User: The target is ThiS, a bacterial sulfur carrier protein, and the binder is a nanobody, numbered sequentially along its chain.
Target sequence: MPAILLNGEPHELAPDAAERTITRLLDTLGLKPQQVAVERNREIVPRASYPETTLEDGDQLEIVTFVGGG
Starting nanobody: QVQLVESGGGVVQPGRSLRLSCAASGSSFVIIIMGWYRQAPGKQRELVASIRDTNGSINYADSVKGRFTISRDNSKNTMYLQMNSLKPEDTAVYYCYAHAIIIISDDYFRASDYWGQGTQVTVSS

Modelled complex:
Amino acid sequence: MPAILLNGEPHELAPDAAERTITRLLDTLGLKPQQVAVERNREIVPRASYPETTLEDGDQLEIVTFVGGG
Amino acid sequence: QVQLVESGGGVVQPGRSLRLSCAASGSSFVIIIMGWYRQAPGKQRELVASIRDTNGSINYADSVKGRFTISRDNSKNTMYLQMNSLKPEDTAVYYCYAHAIIIISDDYFRASDYWGQGTQVTVSS
Repeated sequence: MPAILLNGEPHELAPDAAERTITRLLDTLGLKPQQVAVERNREIVPRASYPETTLEDGDQLEIVTFVGGG
Repeated sequence: QVQLVESGGGVVQPGRSLRLSCAASGSSFVIIIMGWYRQAPGKQRELVASIRDTNGSINYADSVKGRFTISRDNSKNTMYLQMNSLKPEDTAVYYCYAHAIIIISDDYFRASDYWGQGTQVTVSS
């Protein structure tokens, strides 16, 4: 099972690469793309890239949520 | 942009304590990690302590474990380093560091690293 660090905590991912996109992760977390900023391995991921960005074992992912801006 | 301002450095005798502060200011940013680095003359900058704001986890350099304590006051965007049992080997310029997400617009962000200008800590008899 591939695993990432999500906000500093281990998080298991689906073995199938097609199911390991940032879009799929957000969906499983109940988060909408417009509610978040995502950083992968210390680089921001543009929102348009979420459907094509496949997460790999050992990735360090930070998801921050926004409420009312800022 | 984020500005980091350190304070609390000084000259103290071995065995004494100092408390460093770092205030983060700016607009439209979210701190991911904050930390303290130090650089002694002729040496490379090294991590002293860091805290991950997204889960609260803390990391210390082995040389300071048990003597230094890092903490955060998120209501004031301030980080502290309590330095107890200071040794001459702790003499260095101490730098505040932050890794942050900058909100440029609703749909555009930037991840950036920020450094303070440093505060001198000198431990000598």
Where is the site?

Expert: It spans the target's N7 to E9, a stretch from V36 to R47, and L61 to F66, mixing charged and hydrophobic side chains. Structures and outcomes here are computed, not measured: each effect comes from comparing predicted interfaces.

User: The binder's I32 rests on target E62, Y97 hydrogen-bonds to R42, and I103 lies against F66. Would I32F/Y97L/I103L make the complex more or less stable?

Expert: Much less stable, by prediction, with no reliable pose. Leucine cannot make the tyrosine's hydrogen bond and phenylalanine may crowd E62, but no single substitution can be blamed.

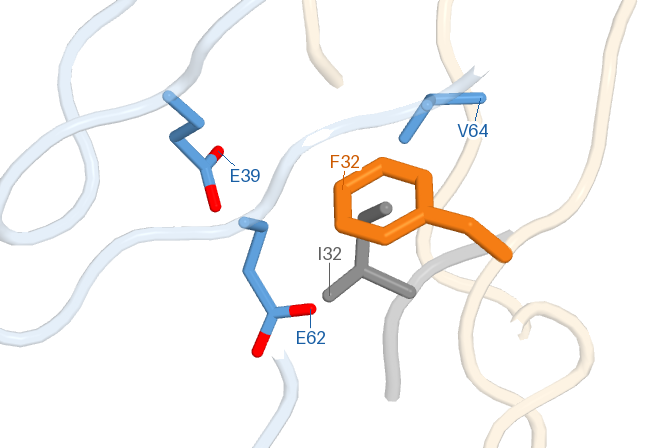
I32F near target E39, E62 and V64, with the old side chain gray, the new one orange and target residues blue. Throughout, dashed lines are the polar contacts of just the one model drawn; the text follows the consensus of the predictions, so the two can differ.

User: Tell me whether I103M alone, at that F66 contact, gains or loses affinity.

Expert: It gains predicted affinity and becomes the current lead. Methionine stays on F66, binder V30 and I101 now reach that ring too, and binder A111 meets target I44. The flexible, unbranched side chain may let its neighbours settle closer.

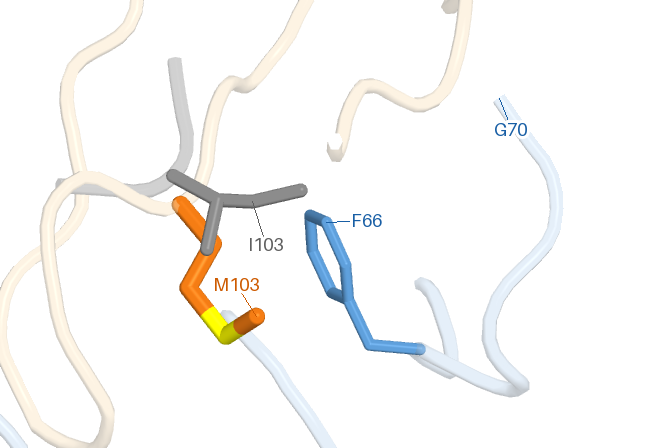
I103M with target F66 and G70.

User: Binder I101 sits against target I44 and F66. Does I101L strengthen or weaken the complex?

Expert: It weakens the modelled complex greatly. Leucine keeps I44 but trades F66 for V64, and A111 leaves I44. Since the two residues are isomers, shape probably matters here as well as hydrophobicity.

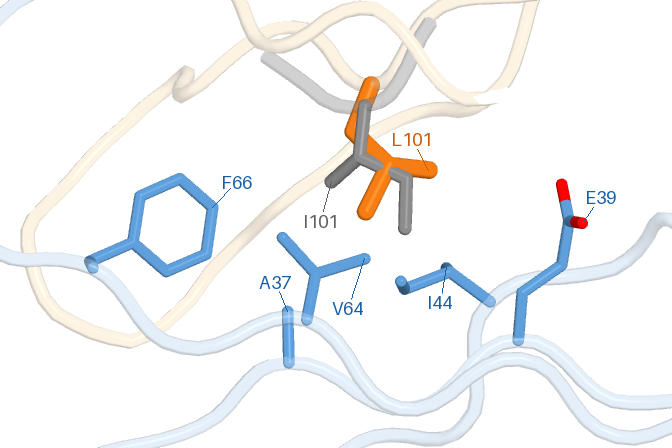
I101L among target A37, E39, I44, V64 and F66.

User: Binder F29 grazes target F66, I32 rests on E62, and H99 lies against E39 and R42, hydrogen-bonding to E39. Does F29V/I32M/H99Y reduce binding?

Expert: Yes, predicted binding falls sharply, and no dependable pose emerges. Tyrosine may be too large for the histidine's place, though the other substitutions could also be responsible.

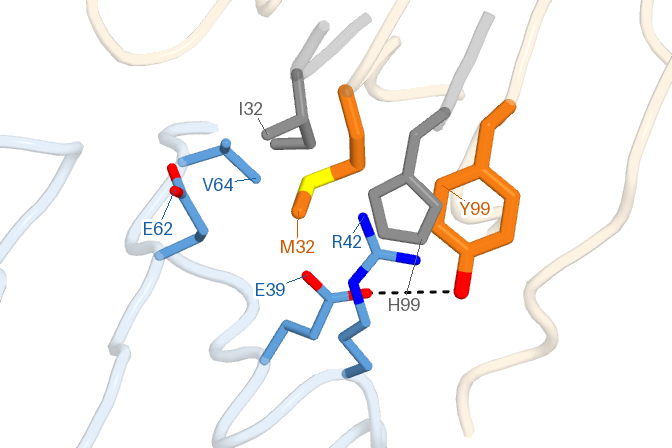
I32M and H99Y near target E39, R42, E62 and V64.

User: Binder D106 makes a backbone hydrogen bond with target R47, D107 forms a salt bridge with it, and R110 brushes I44. Does binding survive D106E/D107L/R110Y intact?

Expert: No, it is predicted to weaken severely. The backbone bond persists and Y110 still brushes I44, but leucine cannot form the salt bridge, and A111 loses I44. This mutant cannot show which change matters.

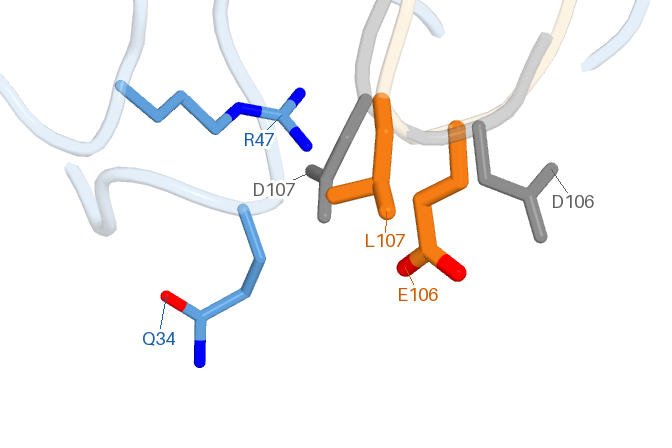
D106E and D107L with target Q34 and R47.

User: How does R110Y alone, at that glancing I44 contact, change affinity?

Expert: It probably lowers it a great deal, so it could account for the previous loss. Tyrosine hardly touches I44, binder H99 gains a hydrogen bond to R42, and A111 again leaves I44. The ring may disturb the CDR3 loop, but the contacts don't explain so large a drop.

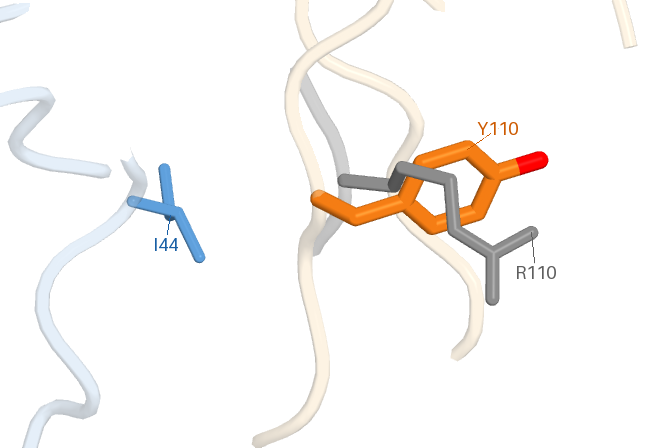
R110Y beside target I44.

User: Binder N55 hydrogen-bonds to target E9 and the backbone of N7. With N55D, would the complex be more or less stable?

Expert: Less stable, in the prediction. Aspartate rests on G8 without either bond, and the A111 contact with I44 goes too. Replacing a hydrogen-bond donor with a negative charge beside E9 probably causes repulsion.

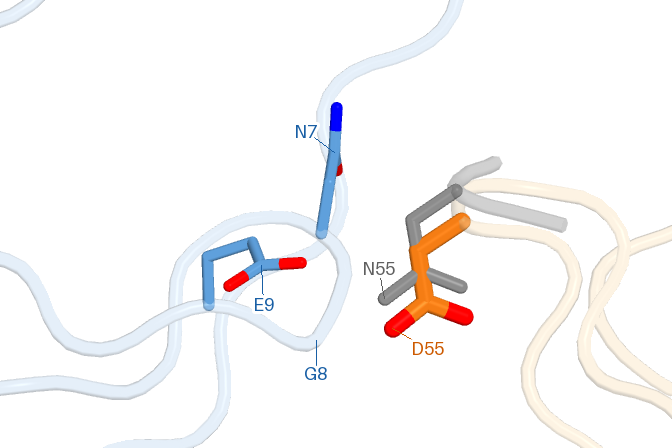
N55D with target N7, G8 and E9.

User: Binder R52 lies on target G8 and forms a salt bridge with E62. Tell me whether R52K gains or loses affinity.

Expert: It loses predicted affinity. Lysine keeps the salt bridge but leaves G8, and binder N55 loses its bond to E9. Positive charge alone seems insufficient; arginine's broad, flat end may fit the target's loop better.

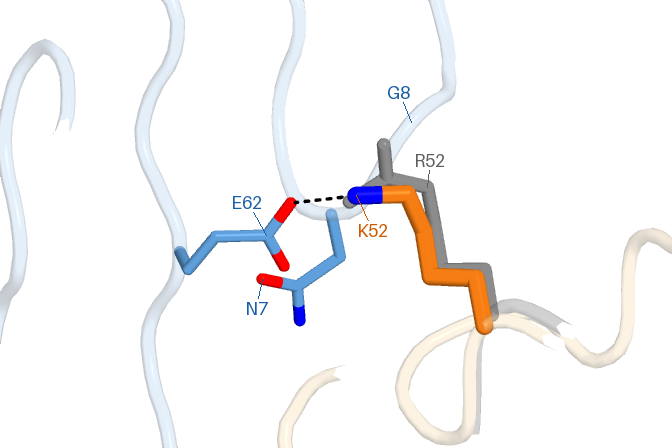
R52K with target N7, G8 and E62.

User: Binder T54 touches target N7 and hydrogen-bonds to E62. Does T54S strengthen or weaken the complex?

Expert: It strengthens the modelled complex, and this mutant, which retains M103, is now the current lead. Serine bonds to the N7 backbone instead, binder R52 reaches N7 and I101 reaches V64, although D107 loses its salt bridge with R47. Removing threonine's branch may let CDR2 sit more snugly.

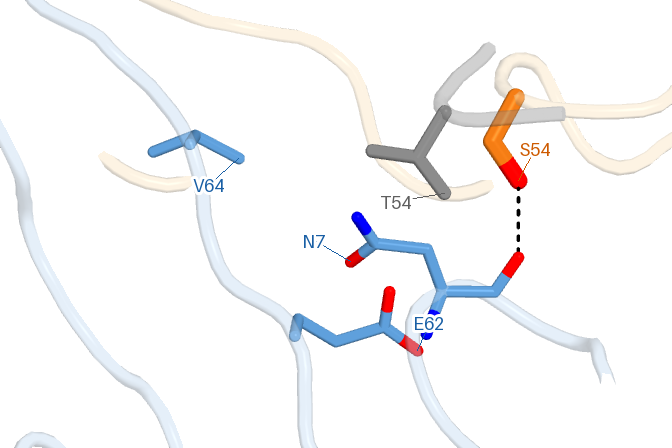
T54S with target N7, E62 and V64.

User: Binder R52 now covers target N7 and G8 while pairing with E62. Does R52Y reduce binding?

Expert: Yes, it reduces predicted binding. Tyrosine contacts the same residues and hydrogen-bonds to E62 and the G8 backbone, which binder N55 now bonds to as well. With serine at 54, these bonds apparently don't repay the lost salt bridge.

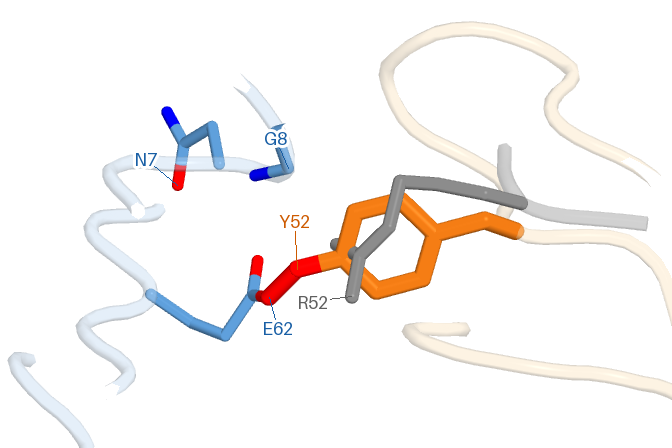
R52Y with target N7, G8 and E62.

User: Binder I101 now touches target I44, V64 and F66. Does binding survive I101K intact?

Expert: No, predicted binding weakens drastically, leaving no trustworthy pose. Burying a charge among those hydrophobic side chains would probably be costly.

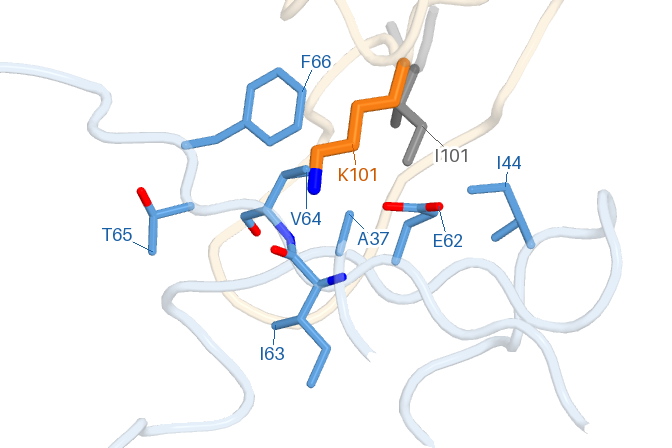
I101K laid onto the earlier design's pose, with target A37, I44, E62, V64 and F66.

User: Binder S54 bonds to the target's N7 backbone, H99 bonds to E39 and leans on R42, and D106 has its backbone bond with R47. How does S54T/H99E/D106Q change affinity?

Expert: It probably lowers it greatly. T54 returns to E62, Q106 keeps the backbone bond, and D107 regains R47. E99 forms a salt bridge with R42 but sits close to the like-charged E39. Meanwhile binder Y97 loses R42, and R52 leaves N7 and G8. Repulsion is a plausible cause, but the mutant also undoes the favorable serine.

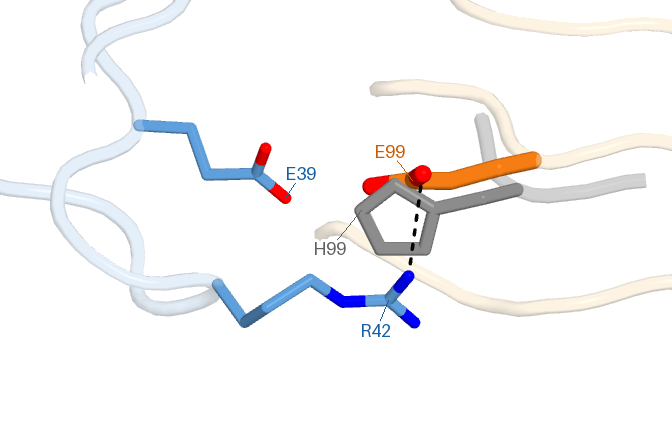
H99E with target E39 and R42.

User: Binder V30 rests on target V64 and F66. Would V30I make the complex more or less stable?

Expert: About equally stable, as modelled, so the current lead keeps valine. Isoleucine touches the same residues, and its extra carbon seems to add little.

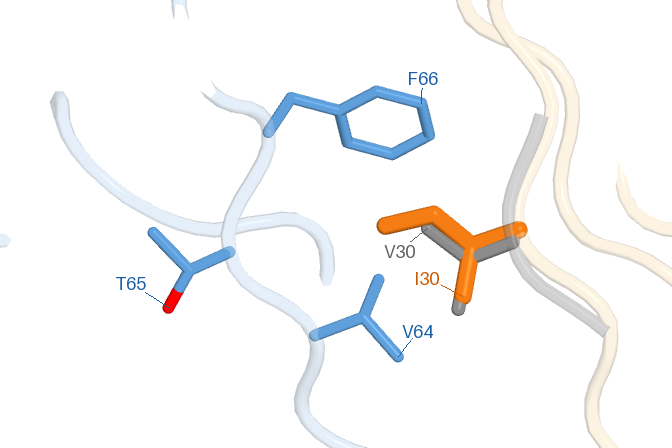
V30I with target V64, T65 and F66.

User: Tell me whether R110V, where the binder's arginine skims target I44, gains or loses affinity.

Expert: Neither; predicted affinity is about unchanged, and the current lead stands. Valine also just skims I44. Arginine's charge therefore seems dispensable, which suggests that tyrosine's trouble lies in its ring.

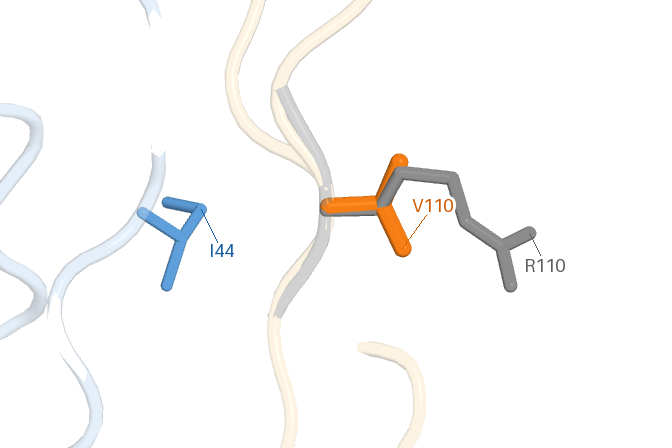
R110V beside target I44.

User: Binder H99 sits against target E39 and R42, bonded to E39. Does H99W strengthen or weaken the complex?

Expert: It is predicted to weaken it severely, with no credible pose. Tryptophan is probably too bulky for a spot where compact, polar histidine fits beside opposite charges.

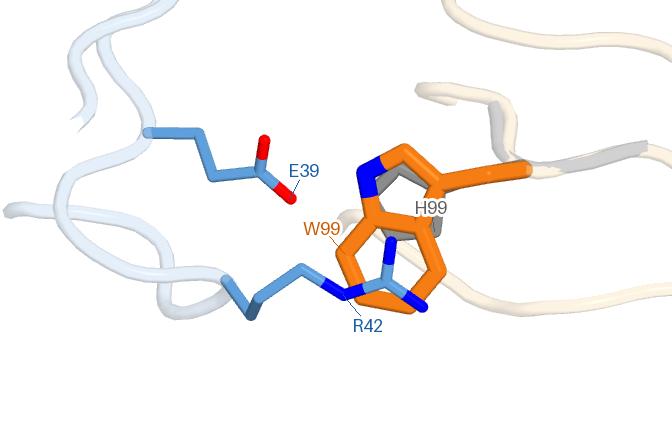
H99W laid onto the earlier design's pose, with target E39 and R42.

User: Binder V30 touches target V64 and F66, R52 covers N7 and G8 and pairs with E62, and S54 bonds to the N7 backbone. Does V30I/R52Y/S54L reduce binding?

Expert: No, it increases predicted binding, making this the current lead. I30 keeps valine's contacts, Y52 hydrogen-bonds to E62 and the G8 backbone, and L54 spans N7, E62 and V64. Binder N55 gains a bond to G8, and I101 shifts from V64 to E39. Alone, V30I is neutral and R52Y unfavorable, so leucine's reach to V64 may supply the gain or complement the tyrosine. No mutant tests S54L by itself.

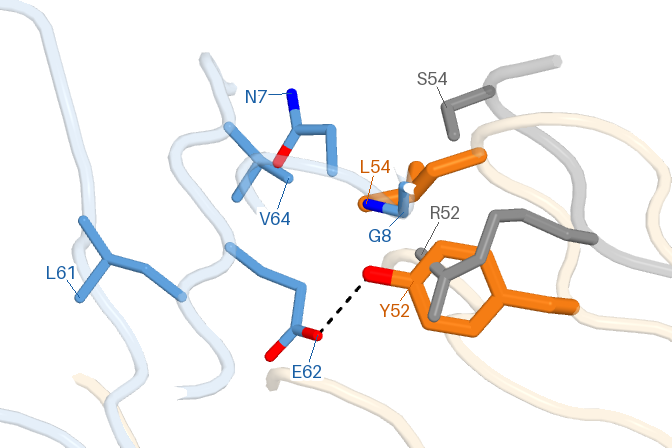
R52Y and S54L with target N7, G8, L61, E62 and V64.

User: Binder I30 lies on target V64 and F66. Does binding survive the reversion I30V intact?

Expert: Yes, essentially intact in the prediction, and the current lead keeps isoleucine. Valine makes the same contacts, so the preceding gain probably comes from positions 52 and 54.

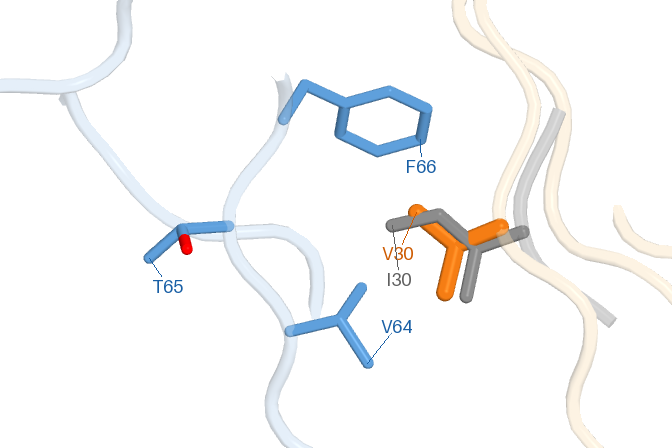
I30V with target V64, T65 and F66.

User: Which design is best overall?

Expert: The one carrying V30I/R52Y/T54L/I103M relative to the start. Its predicted binding is far better, and its modelled interface is confident.
Final nanobody: QVQLVESGGGVVQPGRSLRLSCAASGSSFIIIIMGWYRQAPGKQRELVASIYDLNGSINYADSVKGRFTISRDNSKNTMYLQMNSLKPEDTAVYYCYAHAIIMISDDYFRASDYWGQGTQVTVSS

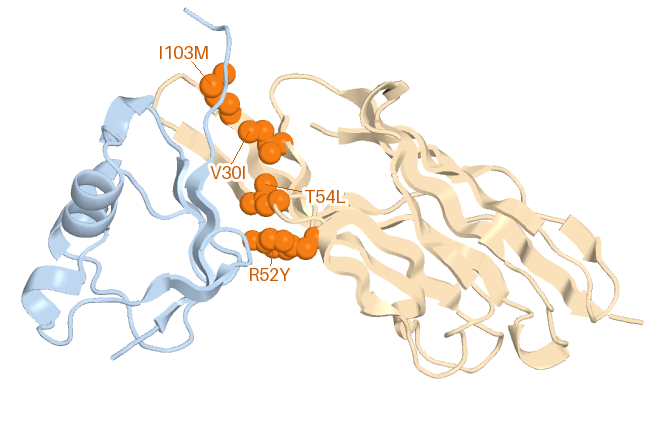
The whole final complex, target pale blue and binder pale orange, with side chains that differ from the start as orange spheres.

User: What does this target want from a binder?

Expert: The predictions favor close hydrophobic cover of target I44, V64 and F66: isoleucine at binder 101, methionine at 103, and valine or isoleucine at 30. F109 and A111 also cover this patch, though neither is tested by substitution.

Around target E39 and R42, they favor histidine at 99, with Y97 and D113 bonding to R42 in the model. At target N7 to E9 and E62, they favor neutral asparagine at 55 and tyrosine at 52 paired with leucine at 54; with serine at 54, arginine does better at 52. The best design does without a salt bridge to R47.

They disfavor leucine or lysine at 101, tryptophan at 99, tyrosine at 110, lysine at 52, and a negative charge next to target E9 or, less certainly, E39.